# Editing a nanobody against a DUF2513 protein

A helical tryptophan stood out in the binding site of the target, a DUF2513 domain-containing protein from Bacillaceae. Its indole ring offered a broad face for packing and an NH for hydrogen bonding. All structures and binding outcomes here were predictions, with no measurements behind them.

Target sequence: MKLNHDCVRALLLVVEDDTSGGYLFLRHLKAAPSLSAYSDDEILYTASKLREAGFVHAKPVRGSNKIMDMVISEITWEGHEFLDNIRDHKVWKATKEATSKVASTSITIVADVAKSYISKKLGLS

Starting nanobody: EVQLVESGGGLVQTGDSLRLSCAASGSISGASMMAWFRQAPGKQRELVARVRSNGITYYADFAKVRFTISRDTAKQTVYLQMSSLRPEDTAVYYCAVLIAGRSYWGQGTQVTVSS

Here is the predicted structure of the unmutated complex.
């Protein structure tokens, strides 16, 4: 399955917006309007890639050689760094345009591109 | 440039309270998040507590009852109030702030809790 970067951003925003203080399961993620267009498999895949990248703390629930659920407890410090950069729609659009020119784009490359764009816009020197 | 300096660490006894302070030398008014981390010898650095710019806090399980993070925006200072300290709380405590996706870290302050 190919990673959908819009699903990545939407999933992080949903997790950030949750004020329940509890764990988020697939059923909670699916209930969010911003995630309603994504399949269960795409949401689970996205969550697993965010976990692998170290951007969320989550535990997979497995059965029959398949991830059946993903229990998300929080966004990590590094996940918040990434989200902080991609929250702005103009930054996100520019990041997607820049990364669309690469044959394979991981979450970490997307994060690096967003960080570079923000640094440039702030005129750091 | 933002520089962070922690203070308030030291040697204390089990059951004592201690208040850590983190002073910023540059503006942190634009920080989206501020936090305390700790690192004990031979262990990985771990989150203790964090606070978002909107005031929402998060605490690690070991800290939920005994520790309180707060901030004073007028003084550009972040605090960690620690109570009922235990030997396992012995660590170097680090202050961190997140500004526009960039992390700034202090040098750390040692907290040692004797039995």

Numbering ran sequentially along each chain, following no antibody scheme. The binder's Met33, Ala35, Phe37, Ala96 and Leu98 surrounded that tryptophan, Trp77. Nearby, the target's acidic Glu74, Glu81 and Asp84 met the binder's Arg50, Ser103 and Ser32, respectively. Each variant was made from the best design so far, called the working design.

## R50I+G101A+R102K

All told, the R50I+G101A+R102K variant was predicted to bind far more weakly. In the binder, Arg50 had engaged the target's Glu74 and Ile75 backbone, the Gly101 backbone had bonded to Asp84, and Arg102 had rested on Leu124. Isoleucine could not replace the salt bridge to Glu74, but no reliable pose emerged and no single edit could be blamed.

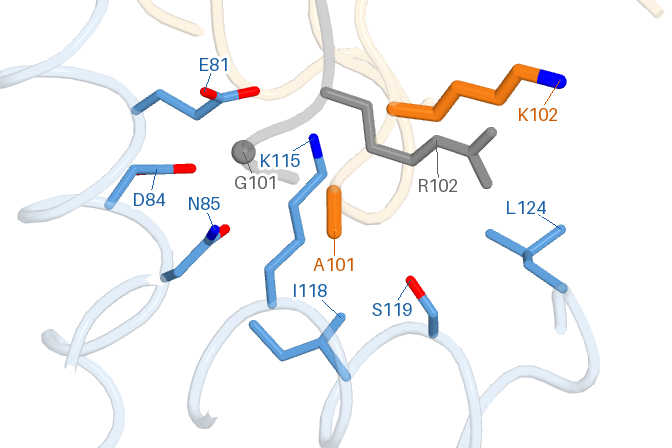
G101A and R102K near target Asp84 and Leu124, with old side chains gray, new ones orange and target residues blue. Here and below, any dashes link polar atoms that lie close in one sampled model; the text follows the consensus of the predictions, so the two can differ.

## L98N

For L98N, in CDR3, the predicted consequence was worse binding. Leucine had lain against the target's Trp77, His80 and Glu81, whereas asparagine reached only Trp77. The binder's Gly101 also lost its backbone hydrogen bond to Asp84. A small polar amide probably filled this space less well.

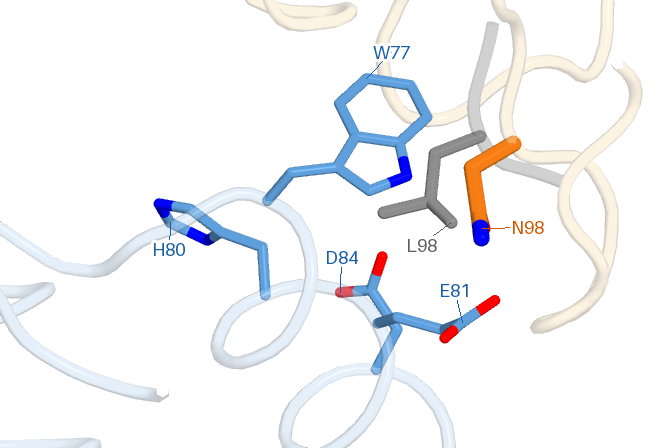
L98N beside target Trp77, His80, Glu81 and Asp84.

## S103N

Judged against the working design, S103N conferred greatly diminished predicted binding. This CDR3 serine had hydrogen-bonded to the target's Trp77 and Glu81, and the variant could not be placed with confidence. The larger amide may have been unable to match the hydroxyl's geometry.

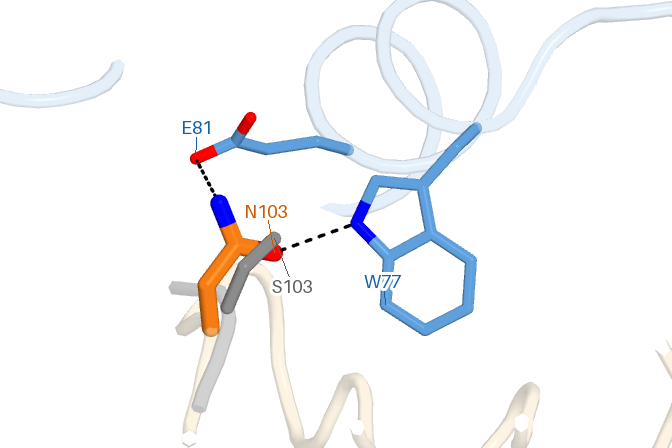
S103N beside target Trp77 and Glu81.

## S103G

Per the model, S103G probably impaired recognition of the target severely. Glycine removed the hydroxyl that had faced the target's Trp77 and Glu81, and no dependable pose resulted. Since a smaller residue also failed, serine seemed to contribute more than compactness.

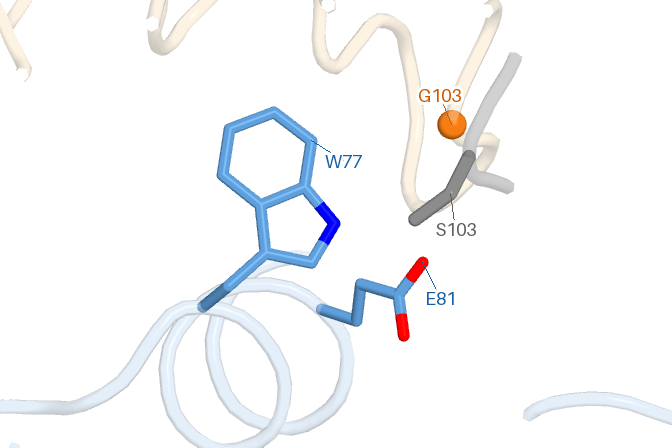
S103G with target Trp77 and Glu81.

## S103K

Overall, the S103K variant was expected to bind far more weakly. Lysine might in principle have paired with the target's Glu81, but the complex was too uncertain to interpret. Its long chain probably did not fit where serine had bonded at short range.

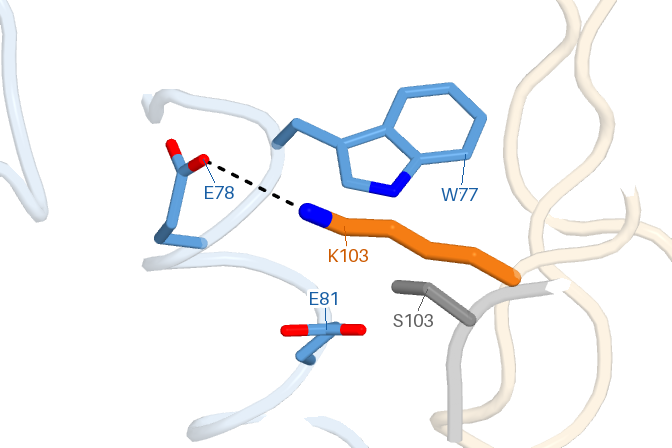
S103K near target Trp77, Glu78 and Glu81.

## Y58K

With Y58K, in CDR2, predicted binding held about level. Lysine lay against the target's Glu74, as tyrosine had, and added a hydrogen bond to the Ser73 backbone, while the binder's Leu98 reached Asp84. These extra contacts brought no clear benefit, and Tyr58 stayed.

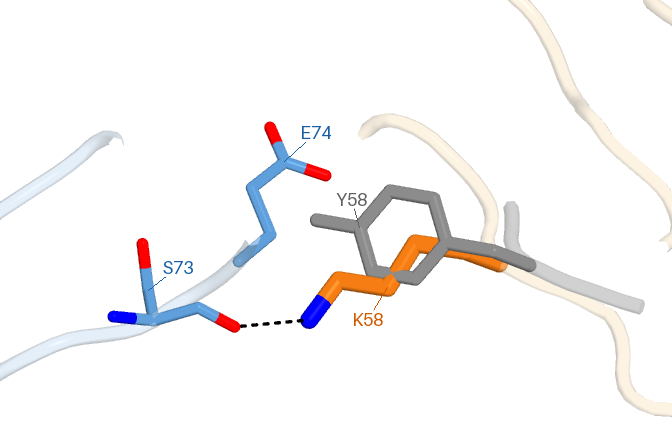
Y58K beside target Ser73 and Glu74.

## A100K

Compared with the working design, A100K conferred essentially no change in modelled binding. This CDR3 alanine had bonded to the target's Asp84 through its backbone, whereas lysine merely grazed Asp84 and Asn85. The new charge formed no salt bridge, and the starting nanobody remained the working design.

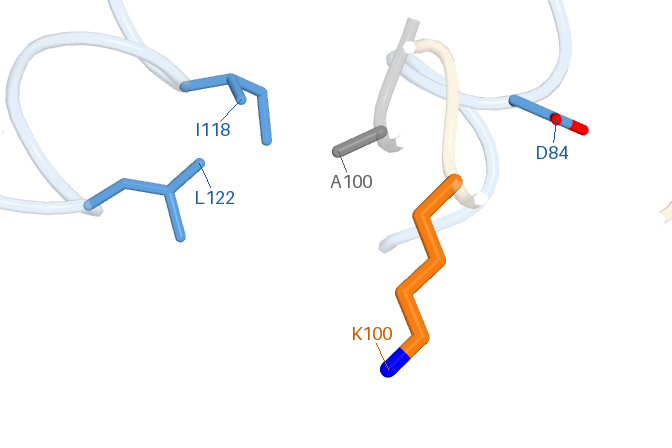
A100K near target Asp84, Ile118 and Leu122.

## S29A+V97W+G101P

According to the model, S29A+V97W+G101P probably enhanced recognition of the target. Before and after, position 29 in CDR1 made no lasting contact, and position 97 in CDR3 only brushed the target's Trp77. Pro101 exchanged glycine's backbone hydrogen bond to Asp84 for one to Asn85, and settled against the target's Lys115, Ile118, Ser119 and Leu124.

The binder's Arg50 and Arg52 released the backbones of target Ile75 and Glu16, respectively. Arg52 instead hydrogen-bonded to His80 and formed a salt bridge with Asp84, though close to the like-charged Arg87. Proline's packing was a plausible source of the gain, but this variant alone could not separate the edits. All three were carried forward.

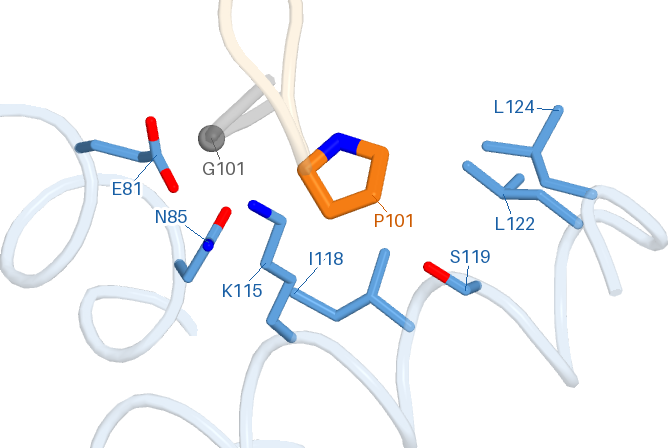
G101P among target Asn85, Lys115, Ile118, Ser119 and Leu124.

## A96R

On balance, the A96R variant was predicted to bind more weakly. At this CDR3 position, arginine touched the target's Trp77 as alanine had, but hydrogen bonds from binder Arg50 to His80 and from the Pro101 backbone to Asn85 disappeared. The added bulk may have nudged the interface out of alignment.

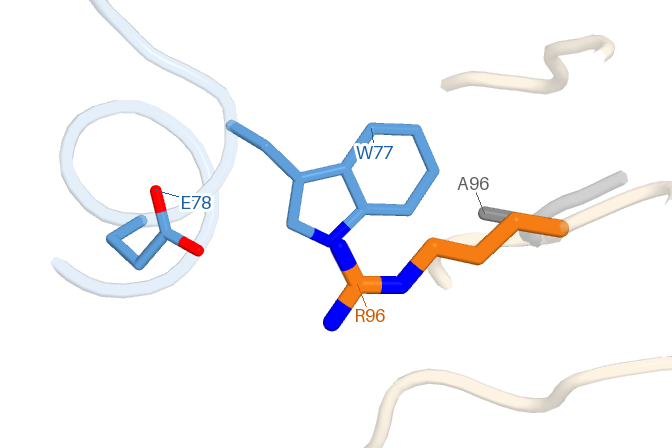
A96R beside target Trp77 and Glu78.

## A100V

The computed consequence of A100V was improved binding. In the working design, alanine had only skimmed the target's Asn85 and Leu122. Valine packed against Asp84 and Ile118, and the binder's Leu98 also gained contact with Asp84. A compact, branched side chain apparently filled space that alanine and the flexible lysine had not. Val100 joined the working design.

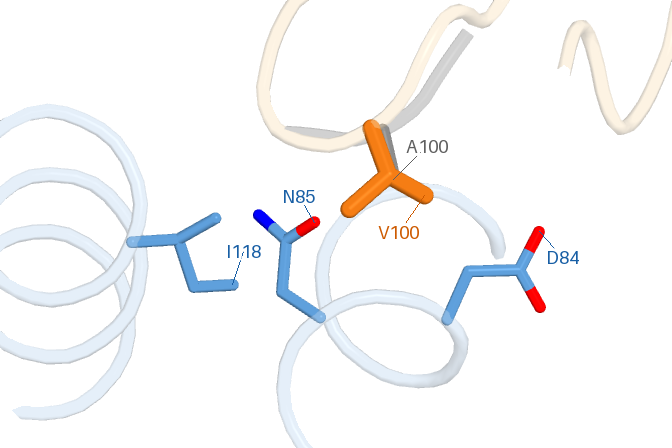
A100V beside target Asp84, Asn85 and Ile118.

## P101G

Set against the working design, the reversion P101G conferred sharply diminished predicted binding. Glycine kept the backbone hydrogen bond to the target's Asn85 but gave up the packing against Lys115, Ile118, Ser119 and Leu124. The binder's Arg52 lost its bonds to His80 and Asp84, and new contacts from Leu98 and Val100 did not compensate. This isolated the proline's value, which probably lay in both packing and loop stiffness.

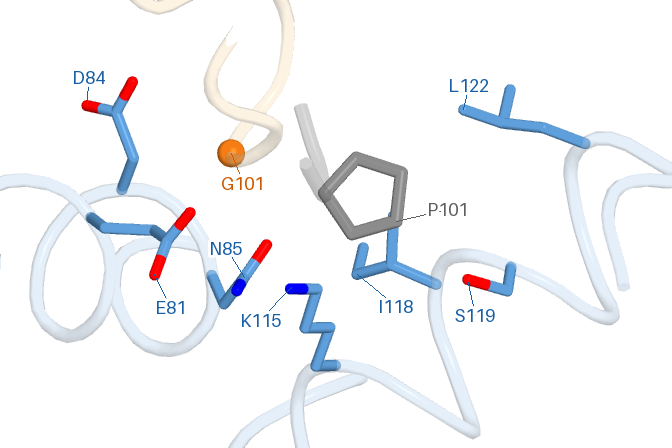
P101G near target Asn85, Lys115, Ile118 and Ser119.

## Y58W

Per the model, Y58W probably left recognition of the target intact. Tyrosine had by then both hydrogen-bonded to and leaned on the target's Glu74. Tryptophan hardly reached it, and the binder's Arg50 lost its salt bridge there. The contacts did not explain why these losses were tolerated. The edit was not kept.

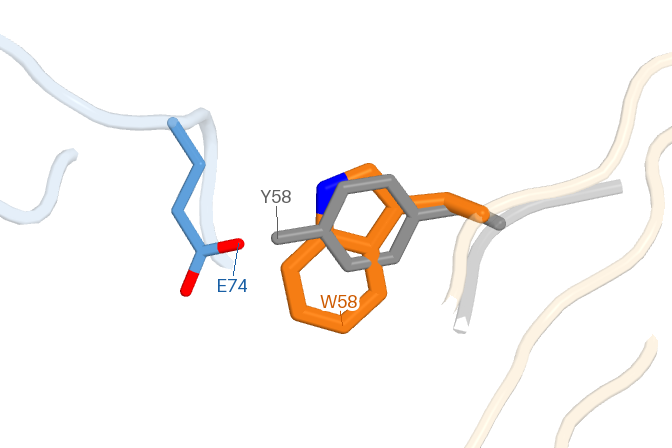
Y58W beside target Glu74.

## A35W

All told, the A35W variant was computed to bind far more weakly. This CDR1 alanine had sat directly against the target's Trp77, and the variant yielded no trustworthy pose. A bulky indole here probably occupied room that the target's own ring needed.

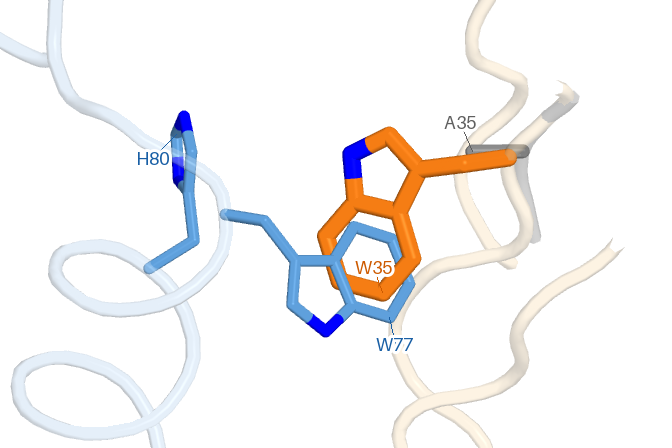
A35W laid onto the earlier design's pose, with target Trp77 and His80.

## A35G

As for A35G, predicted binding improved. Glycine scarcely met the target's Trp77, and the binder's Ser103 and Trp105 also stopped packing against that ring. In exchange, the binder's Arg50 packed against Trp77, and Arg52 and Leu98 against His80. Removing a methyl group may have let the surfaces settle together, consistent with the penalty for tryptophan. Gly35 was carried forward.

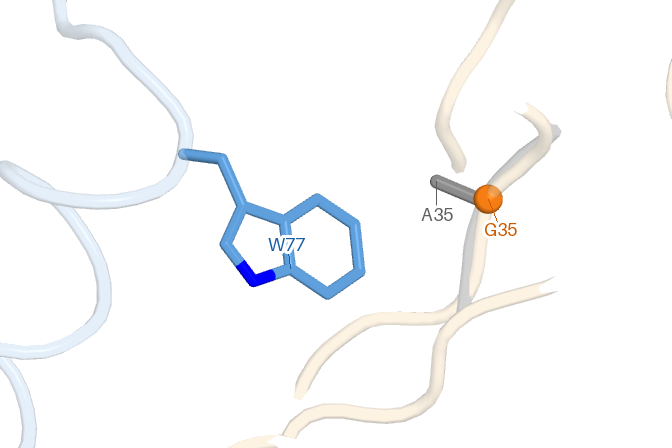
A35G beside target Trp77.

## M33Q+L98V+S103A

Relative to the working design, M33Q+L98V+S103A conferred much weaker modelled binding. The binder's Met33 and Leu98 had covered the target's Trp77 and His80, while Ser103 had bonded to Trp77 and Glu81. No credible pose remained. Added polarity, a shorter side chain and a missing hydroxyl could each have contributed.

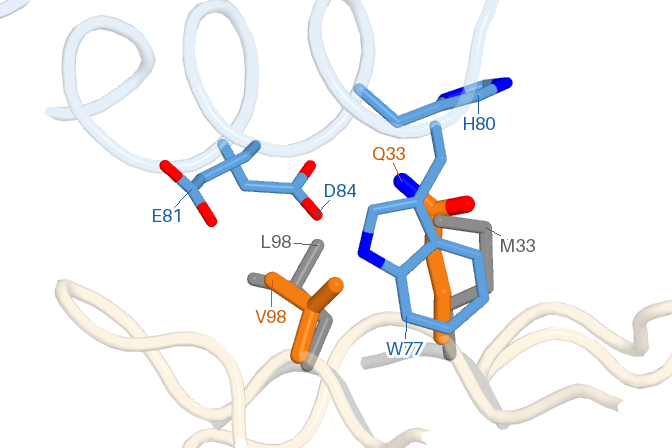
M33Q and L98V laid onto the earlier design's pose, near target Trp77, His80 and Glu81.

## R50G+L98F+P101G

By the model's account, R50G+L98F+P101G probably impaired recognition severely. The edits removed the arginine that had engaged the target's Glu74, Trp77 and His80, enlarged the leucine beside Trp77, and took the proline ring away from Ile118 and its neighbors. The binder's placement became uncertain. P101G had been very costly alone, so little could be inferred about the other edits.

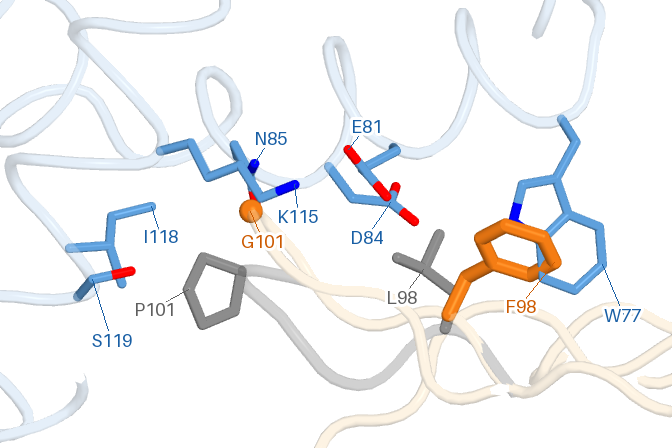
L98F and P101G laid onto the earlier design's pose, near target Trp77, Asn85 and Ile118.

## S32N+V100L+P101R

Taken together, S32N+V100L+P101R gave a variant predicted to bind far more weakly. Asn32 in CDR1 preserved serine's hydrogen bond to the target's Asp84, but Leu100 lost valine's steady packing. Arg101 lay against Asp84 and Ile118 without proline's wider contacts or its bond to Asn85. The binder's Arg52 also lost its salt bridge, and Arg102 left target Leu124. This suggested a poorer CDR3 fit, though no edit was isolated.

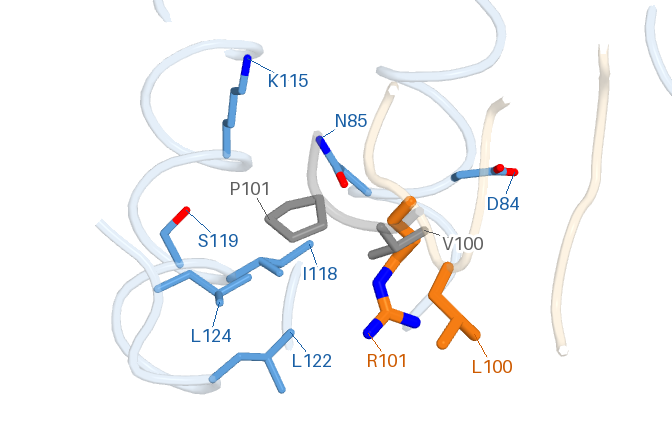
V100L and P101R near target Asp84, Asn85, Ile118 and Leu124.

## R50E+R52Q+L98V

With R50E+R52Q+L98V, predicted binding worsened greatly. The original residues had gripped the target's surface from Glu74 to Asp84, but the variant adopted a different pose. Its Glu50 paired with target Arg27, Gln52 met Gly22 and Tyr23, and Val98 touched Phe25. Replacing the arginines, one with an acid, plausibly disfavored the acidic site, although the shorter valine may also have mattered.

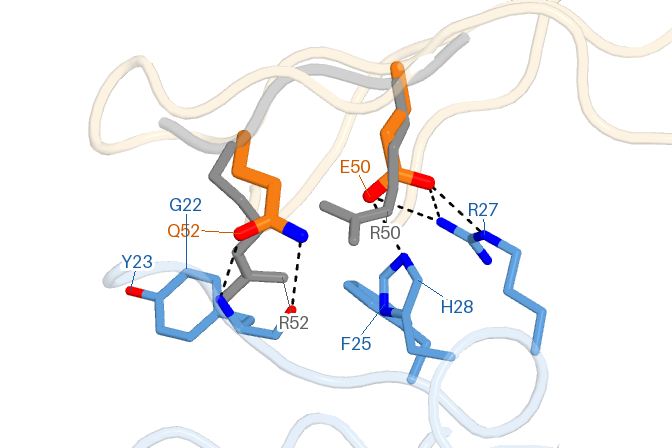
R50E and R52Q near target Gly22, Tyr23 and Arg27, with the old binder laid onto the new pose.

## The design with S29A+A35G+V97W+A100V+G101P

The best design overall carried S29A+A35G+V97W+A100V+G101P. It was predicted to bind far better than the starting nanobody, and its interface was modelled with confidence.

Final sequence: EVQLVESGGGLVQTGDSLRLSCAASGSIAGASMMGWFRQAPGKQRELVARVRSNGITYYADFAKVRFTISRDTAKQTVYLQMSSLRPEDTAVYYCAWLIVPRSYWGQGTQVTVSS

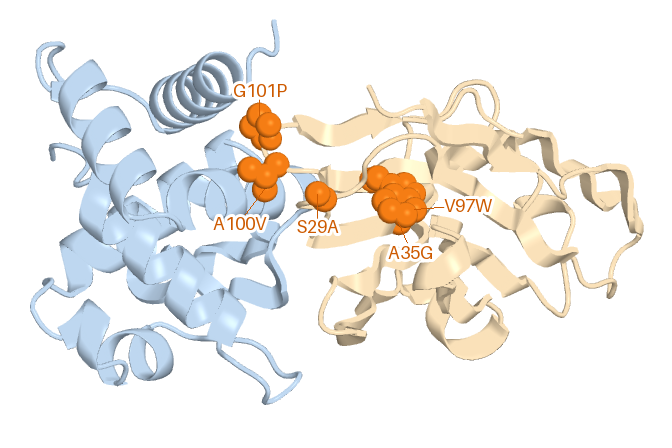
The whole final complex, with the target pale blue, the binder pale orange and side chains that differ from the start as orange spheres.

## What the target wanted from a binder

The predictions favored a nonpolar cradle with room for the target's Trp77, built from the binder's Met33, Phe37, Ala96 and Leu98, with glycine at position 35. At its edge they favored Ser103, whose short hydroxyl suited Trp77 and Glu81. Toward the target's Ile118, they preferred compact nonpolar residues, valine at binder position 100 and proline at 101.

The binder's Arg50 and Arg52 complemented the acidic Glu74 and Asp84, although neither was edited alone. Position 58 tolerated lysine and tryptophan, and the value of Ala29 and Trp97 remained unresolved. The predictions argued against bulk at 35, arginine at 96, a small polar residue at 98, and any of the tested replacements for Pro101 or Ser103.